# Fitting an antibody to an OmpR/PhoB-type domain

A loop tyrosine, followed by a glycine, sits at the heart of this site on an OmpR/PhoB-type domain-containing protein from the Terrabacteria group. The binder is an antibody Fv whose two chains both touch that tyrosine. Every structure and binding outcome here comes from computation rather than experiment.

Target: MTKPFSPKELVARLRAVFRRIETATSTGSEMIRIAGLTLDVPRMRVTSELREIEELTPTEFELLATLTRQPGRVFTRAQLLDAIHGVAFESYERAIDAHIKNIRRKIEVKAGEPKYILTVYGVGYKFADK

Starting design: VH: EVQLLESGGGLVQPGGSLRLSCAASGFTLSGYGMSWVRQAPGKGLEWVSAIIEKYGIIYYADSVKGRFTISRDNSKNTLYLQMNSLRAEDTAVYYCAKGKGQTAIADFWGQGTLVTVSS VL: DIQMTQSPSSLSASVGDRVTITCRASQSVDDQLNWYQQKPGKAPKLLIYAASKLQSGVPSRFSGSGSGTDFTLTISSLQPEDFATYYCQQILGETKTFGQGTKVEIK

Numbering runs sequentially along each chain, not by an antibody scheme. Each step modifies the best design so far and is compared with it.

## Step 1: light-chain Gln27→Glu + Ala50→Ile

What Gln27→Glu + Ala50→Ile produces is weaker predicted binding. Light-chain position 27, in CDR-L1, trades a hydrogen bond to target Arg94 for a salt bridge. In CDR-L2, Ile50 lies against target Tyr121 as alanine does, but light-chain Asp31 loses its hydrogen bond and packing with that ring, perhaps through crowding. The starting design stays.

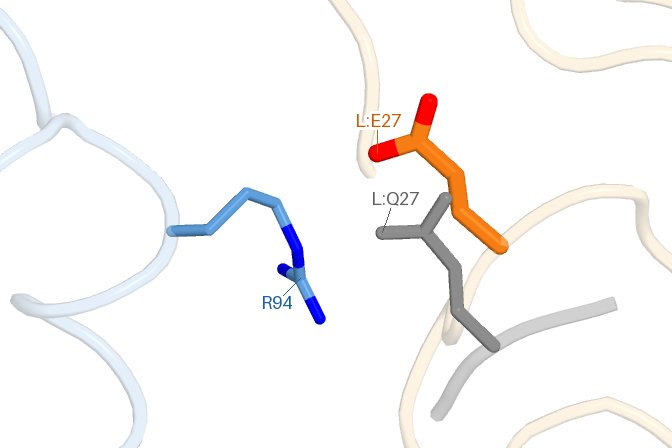
Light-chain Gln27→Glu beside target Arg94, with the old side chain gray, the new one orange and the target blue. Here and below, any dashes link polar atoms that lie close in one sampled model; only those that persist from model to model count as bonds in the text.

## Step 2: heavy-chain Ile52→Val + Gln102→Glu

The binder is changed by Ile52→Val + Gln102→Glu, and predicted binding improves. In CDR-H3, a glutamine that only grazes the target becomes a glutamate paired with target Lys126. The smaller Val52 in CDR-H2 withdraws from target Val123. Light-chain Asp30 gains a salt bridge to target Arg94, although hydrogen bonds to target Arg94 and Arg77 disappear. The new charge pairs plausibly outweigh the losses, and both changes carry forward.

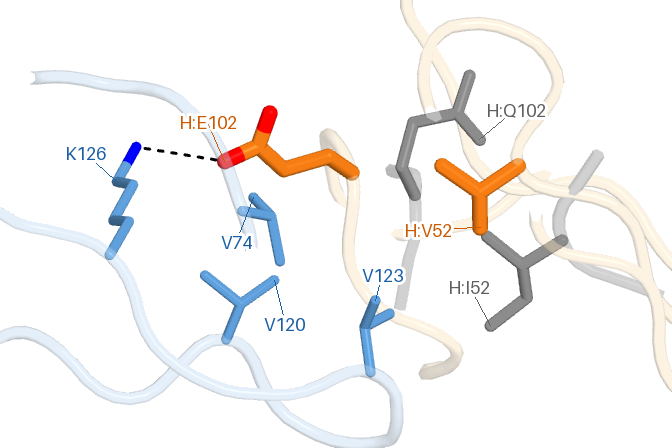
Heavy-chain Gln102→Glu + Ile52→Val with target Val74, Val120, Val123 and Lys126.

## Step 3: heavy-chain Tyr55→His + light-chain Lys96→Arg

The Tyr55→His + Lys96→Arg variant's modelled grip is far looser than before. In CDR-H2, His55 replaces packing against target Val74 with a hydrogen bond to its backbone. In CDR-L3, Arg96 keeps lysine's bond to the backbone of target Gly122. Heavy-chain Thr103 leaves target Val120, but these modest shifts do not explain so large a drop. The pair is discarded.

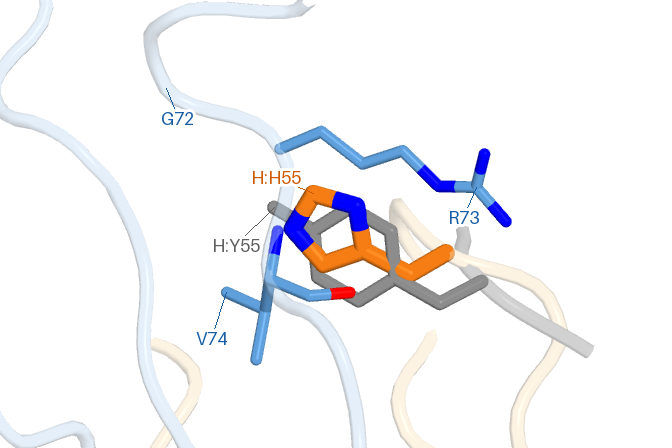
Heavy-chain Tyr55→His with target Gly72, Arg73 and Val74.

## Step 4: heavy-chain Val52→Ile + Tyr59→Phe

Predicted binding after Val52→Ile + Tyr59→Phe is about unchanged. Isoleucine's extra carbon restores contact with target Val123, while Phe59, also in CDR-H2, skims the surface as tyrosine does. With no clear gain, neither change is kept.

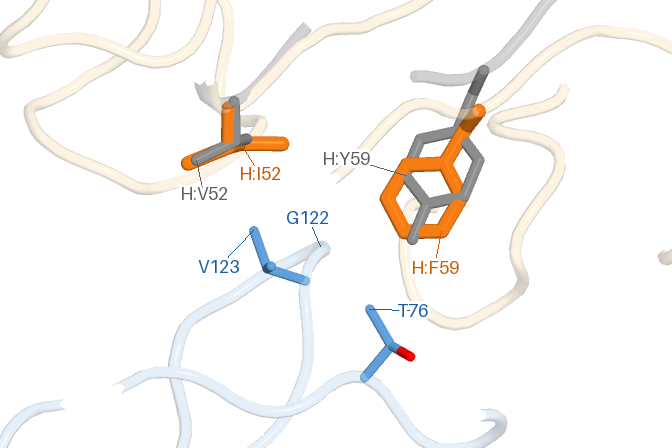
Heavy-chain Tyr59→Phe + Val52→Ile with target Thr76, Gly122 and Val123.

## Step 5: light-chain Ile91→Gln + Leu92→Phe

The computed consequence of Ile91→Gln + Leu92→Phe is greatly weakened binding. In CDR-L3, Ile91 rests against target Tyr121 and Gly122, which the polar glutamine hardly reaches. Position 92 shifts from target Arg94 to Arg77 and Asp97. Losing nonpolar cover on the central loop may be the cost, though the two effects cannot be separated. Both changes are dropped.

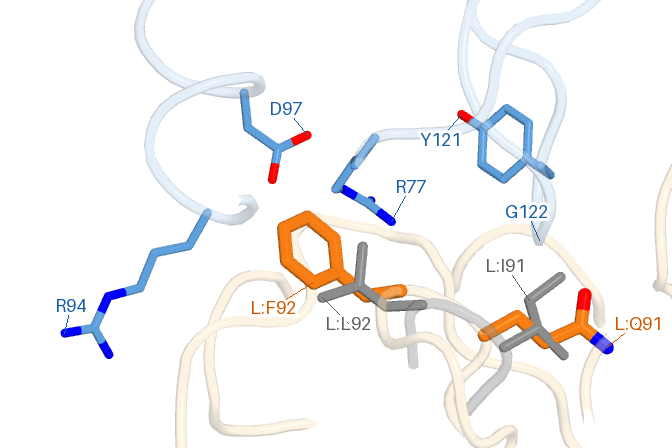
Light-chain Leu92→Phe + Ile91→Gln with target Arg77, Arg94, Asp97, Tyr121 and Gly122.

## Step 6: heavy-chain Glu102→Asn + light-chain Gln32→Glu

Glu102→Asn + Gln32→Glu produces weaker predicted binding. Neutral heavy-chain Asn102 gives up the salt bridge to target Lys126. In CDR-L1, Glu32 gains one with target Arg77 and retains glutamine's contacts with Tyr121 and Gly122. One salt bridge apparently does not substitute for another, and the pair is set aside.

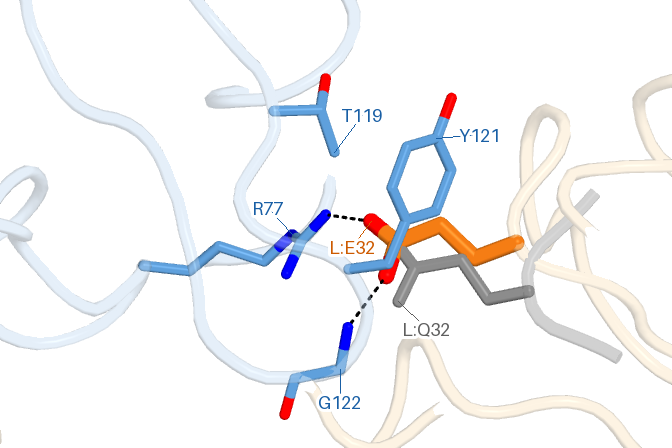
Light-chain Gln32→Glu with target Arg77, Thr119, Tyr121 and Gly122.

## Step 7: heavy-chain Ile105→Phe + light-chain Asp30→His

The binder receives Ile105→Phe + Asp30→His, and what follows is severe impairment of predicted binding. Beforehand, Ile105 in CDR-H3 touches target Tyr121, and Asp30 in CDR-L1 pairs with target Arg94. The variant cannot be placed reliably, so crowding at the tyrosine and loss of the charge pair are only possible causes. Neither change is retained.

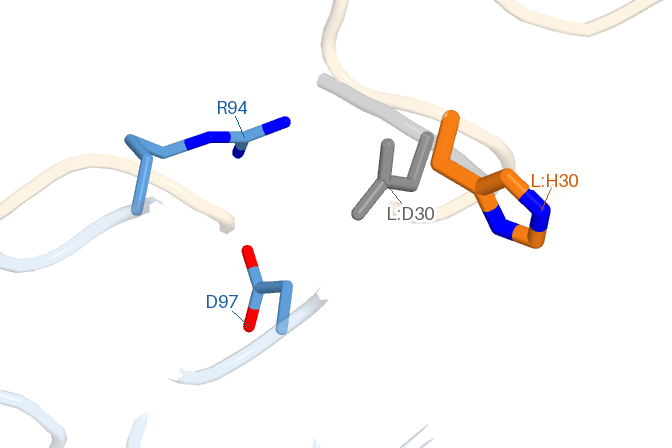
Light-chain Asp30→His, laid onto the earlier design's pose, with target Arg94 and Asp97.

## Step 8: heavy-chain Ile57→Gln + light-chain Ser28→Asp

The Ile57→Gln + Ser28→Asp variant's expected grip is looser. In CDR-H2, Gln57 keeps contact with target Thr76 and adds a hydrogen bond to the Val74 backbone. Light-chain position 28, previously marginal, bonds through its backbone to target Arg94. However, heavy-chain Tyr55 leaves target Val74 and light-chain Asp30 loses its salt bridge, so the new bonds may not repay what they displace. Both changes are discarded.

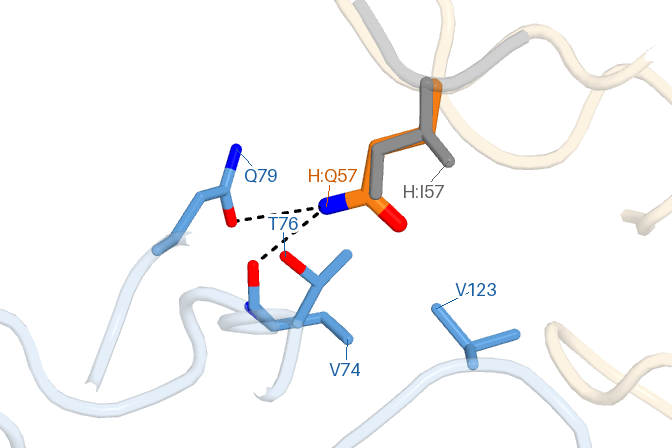
Heavy-chain Ile57→Gln with target Val74, Thr76, Gln79 and Val123.

## Step 9: heavy-chain Tyr55→His + Tyr59→Phe

Binding after Tyr55→His + Tyr59→Phe is predicted to improve. Heavy-chain His55 bonds to the backbone of target Val74, this time while staying packed against both Arg73 and Val74. Heavy-chain Phe59, lacking tyrosine's hydroxyl, settles onto target Thr76 and Val123. Each change appears earlier in a pair that brings no gain, which suggests that its value depends on the surrounding residues. Both carry forward.

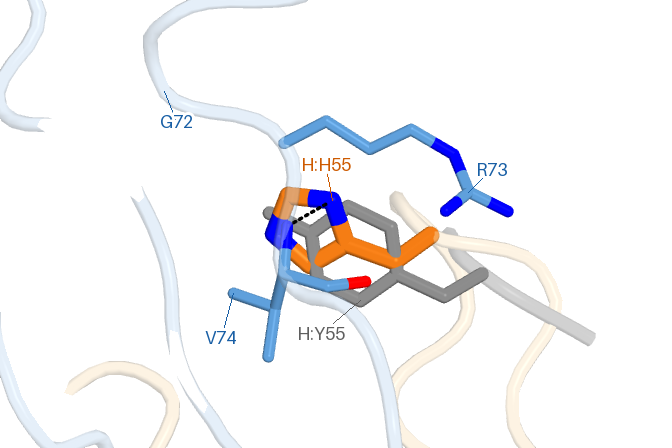
Heavy-chain Tyr55→His beside target Gly72, Arg73 and Val74.

## Step 10: heavy-chain Glu102→Asp + light-chain Asp31→Glu

The predicted consequence of Glu102→Asp + Asp31→Glu is weakened binding. Light-chain Glu31 preserves the hydrogen bond and packing with target Tyr121. Heavy-chain Asp102 keeps its charge but, one methylene shorter, loses the salt bridge to target Lys126. Together with step 6, this suggests that position 102 needs both charge and reach. The pair is dropped.

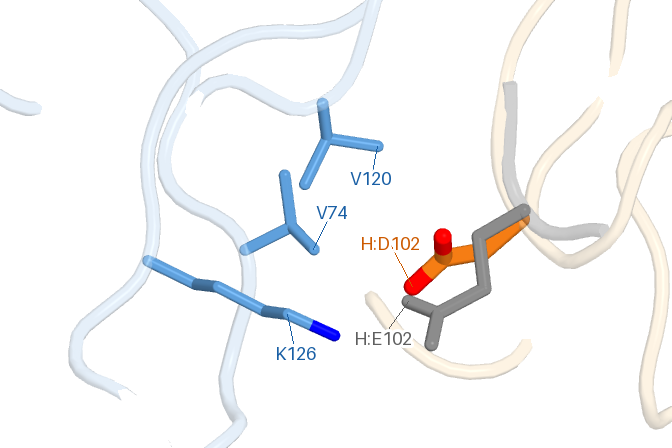
Heavy-chain Glu102→Asp with target Val74, Val120 and Lys126.

## Step 11: heavy-chain Phe59→His + light-chain Gln32→Leu

What Phe59→His + Gln32→Leu produces is much weaker computed binding. No dependable structure emerges, so the new contacts are unknown. Leucine's side chain cannot hydrogen-bond to target Gly122 as light-chain Gln32 does, and polar histidine may suit target Thr76 and Val123 less well than phenylalanine. Neither change is kept.

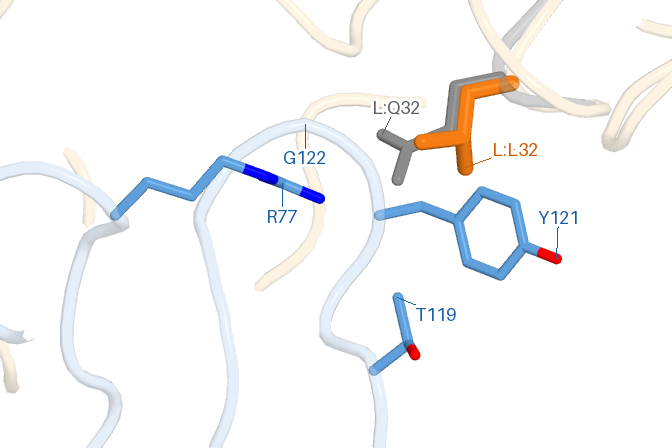
Light-chain Gln32→Leu, laid onto the earlier design's pose, with target Arg77, Thr119, Tyr121 and Gly122.

## Step 12: light-chain Asp30→Glu + Asp31→Trp

The binder is changed by Asp30→Glu + Asp31→Trp, and predicted binding is impaired. Light-chain Glu30, like aspartate, pairs with target Arg94 while lying near the negative Asp97. Light-chain Trp31 loses the hydrogen bond to target Tyr121 and, despite its size, only brushes the ring, making it the likelier cause. Both changes are set aside.

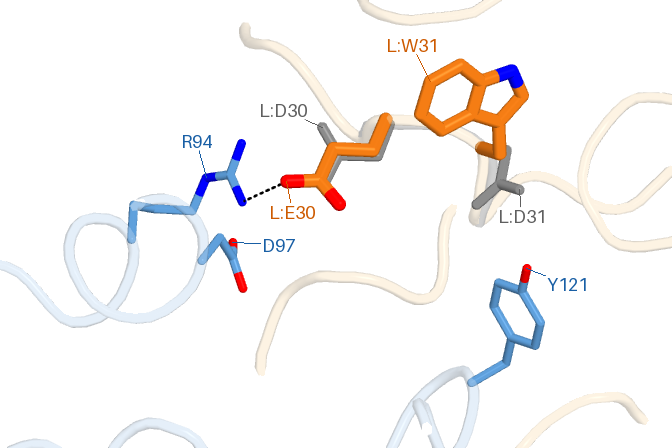
Light-chain Asp30→Glu + Asp31→Trp with target Arg94, Asp97 and Tyr121.

## Step 13: heavy-chain Ile57→Leu + light-chain Gln32→Tyr

The Ile57→Leu + Gln32→Tyr variant's modelled grip is far looser. Light-chain Tyr32 hydrogen-bonds to target Arg77 and Tyr125 but abandons the Gly122 backbone. Heavy-chain Leu57 keeps target Thr76 while losing Val74 and Val123, and heavy-chain Phe59 also leaves Val123. Either the lost backbone bond or the thinner nonpolar packing could be responsible. The pair is discarded.

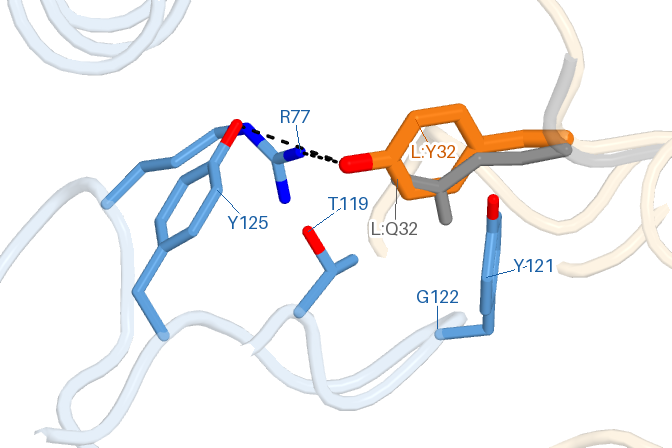
Light-chain Gln32→Tyr, with the old binder laid onto the new pose, beside target Arg77, Thr119, Tyr121, Gly122 and Tyr125.

## Step 14: heavy-chain Ile57→Val + light-chain Ser28→His

Predicted binding after Ile57→Val + Ser28→His is reduced. Heavy-chain Val57 holds target Thr76 and Val123 but no longer reaches Val74. Light-chain His28 makes no stable contact, whereas serine grazes target Arg94. Isoleucine's extra carbon may matter, although this pair does not isolate it. Neither change is retained.

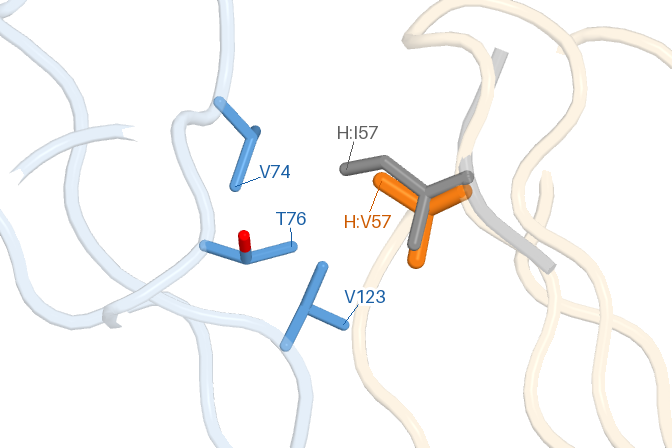
Heavy-chain Ile57→Val with target Val74, Thr76 and Val123.

## Step 15: heavy-chain Ala104→Leu + light-chain Lys96→Arg

The computed consequence of Ala104→Leu + Lys96→Arg is strengthened binding. In CDR-H3, Leu104 keeps the backbone-to-backbone hydrogen bond with target Tyr121 and extends its packing from Gly122 to Val123. Light-chain Arg96 maintains the bond to target Gly122, while light-chain Asp30 loses its salt bridge. The added nonpolar contact is a plausible source of the gain, though arginine may contribute. Both changes carry forward.

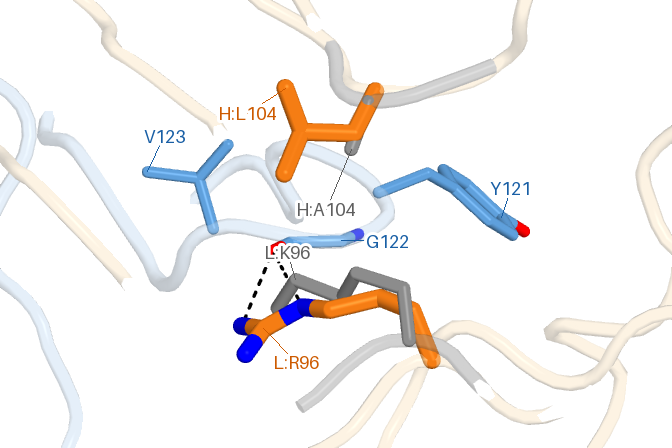
Heavy-chain Ala104→Leu + light-chain Lys96→Arg with target Tyr121, Gly122 and Val123.

## The resulting design

Step 15 gives the best design overall, predicted to bind far better than the start. It carries heavy-chain Ile52→Val + Tyr55→His + Tyr59→Phe + Gln102→Glu + Ala104→Leu and light-chain Lys96→Arg.

Final design: VH: EVQLLESGGGLVQPGGSLRLSCAASGFTLSGYGMSWVRQAPGKGLEWVSAIVEKHGIIFYADSVKGRFTISRDNSKNTLYLQMNSLRAEDTAVYYCAKGKGETLIADFWGQGTLVTVSS VL: DIQMTQSPSSLSASVGDRVTITCRASQSVDDQLNWYQQKPGKAPKLLIYAASKLQSGVPSRFSGSGSGTDFTLTISSLQPEDFATYYCQQILGETRTFGQGTKVEIK

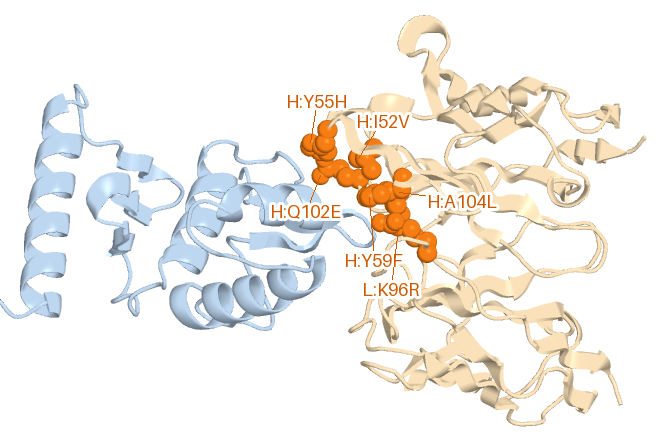
The final complex, with the target pale blue, the binder pale orange and side chains that differ from the start as orange spheres.

## What this target wants

The predictions favor enclosing target Tyr121 and Gly122 with aliphatic side chains: heavy-chain Leu104 and Ile105, and light-chain Ala50 and Ile91. Light-chain Asp31, Gln32 and a basic residue at 96 supply the hydrogen bonds.

Beside this core, they favor nonpolar heavy-chain Ile57 and Phe59 over the patch formed by target Val74, Thr76 and Val123, with heavy-chain His55 bonding to its backbone. Valine or isoleucine appears acceptable at heavy-chain 52, while heavy-chain 102 does best as a glutamate reaching target Lys126.

Because all changes come in pairs, the cautions are inferences. The predictions argue against shortening or neutralizing heavy-chain Glu102, replacing heavy-chain Ile57 or light-chain Gln32, placing large aromatics around target Tyr121, and gaining polar contacts at the expense of existing packing.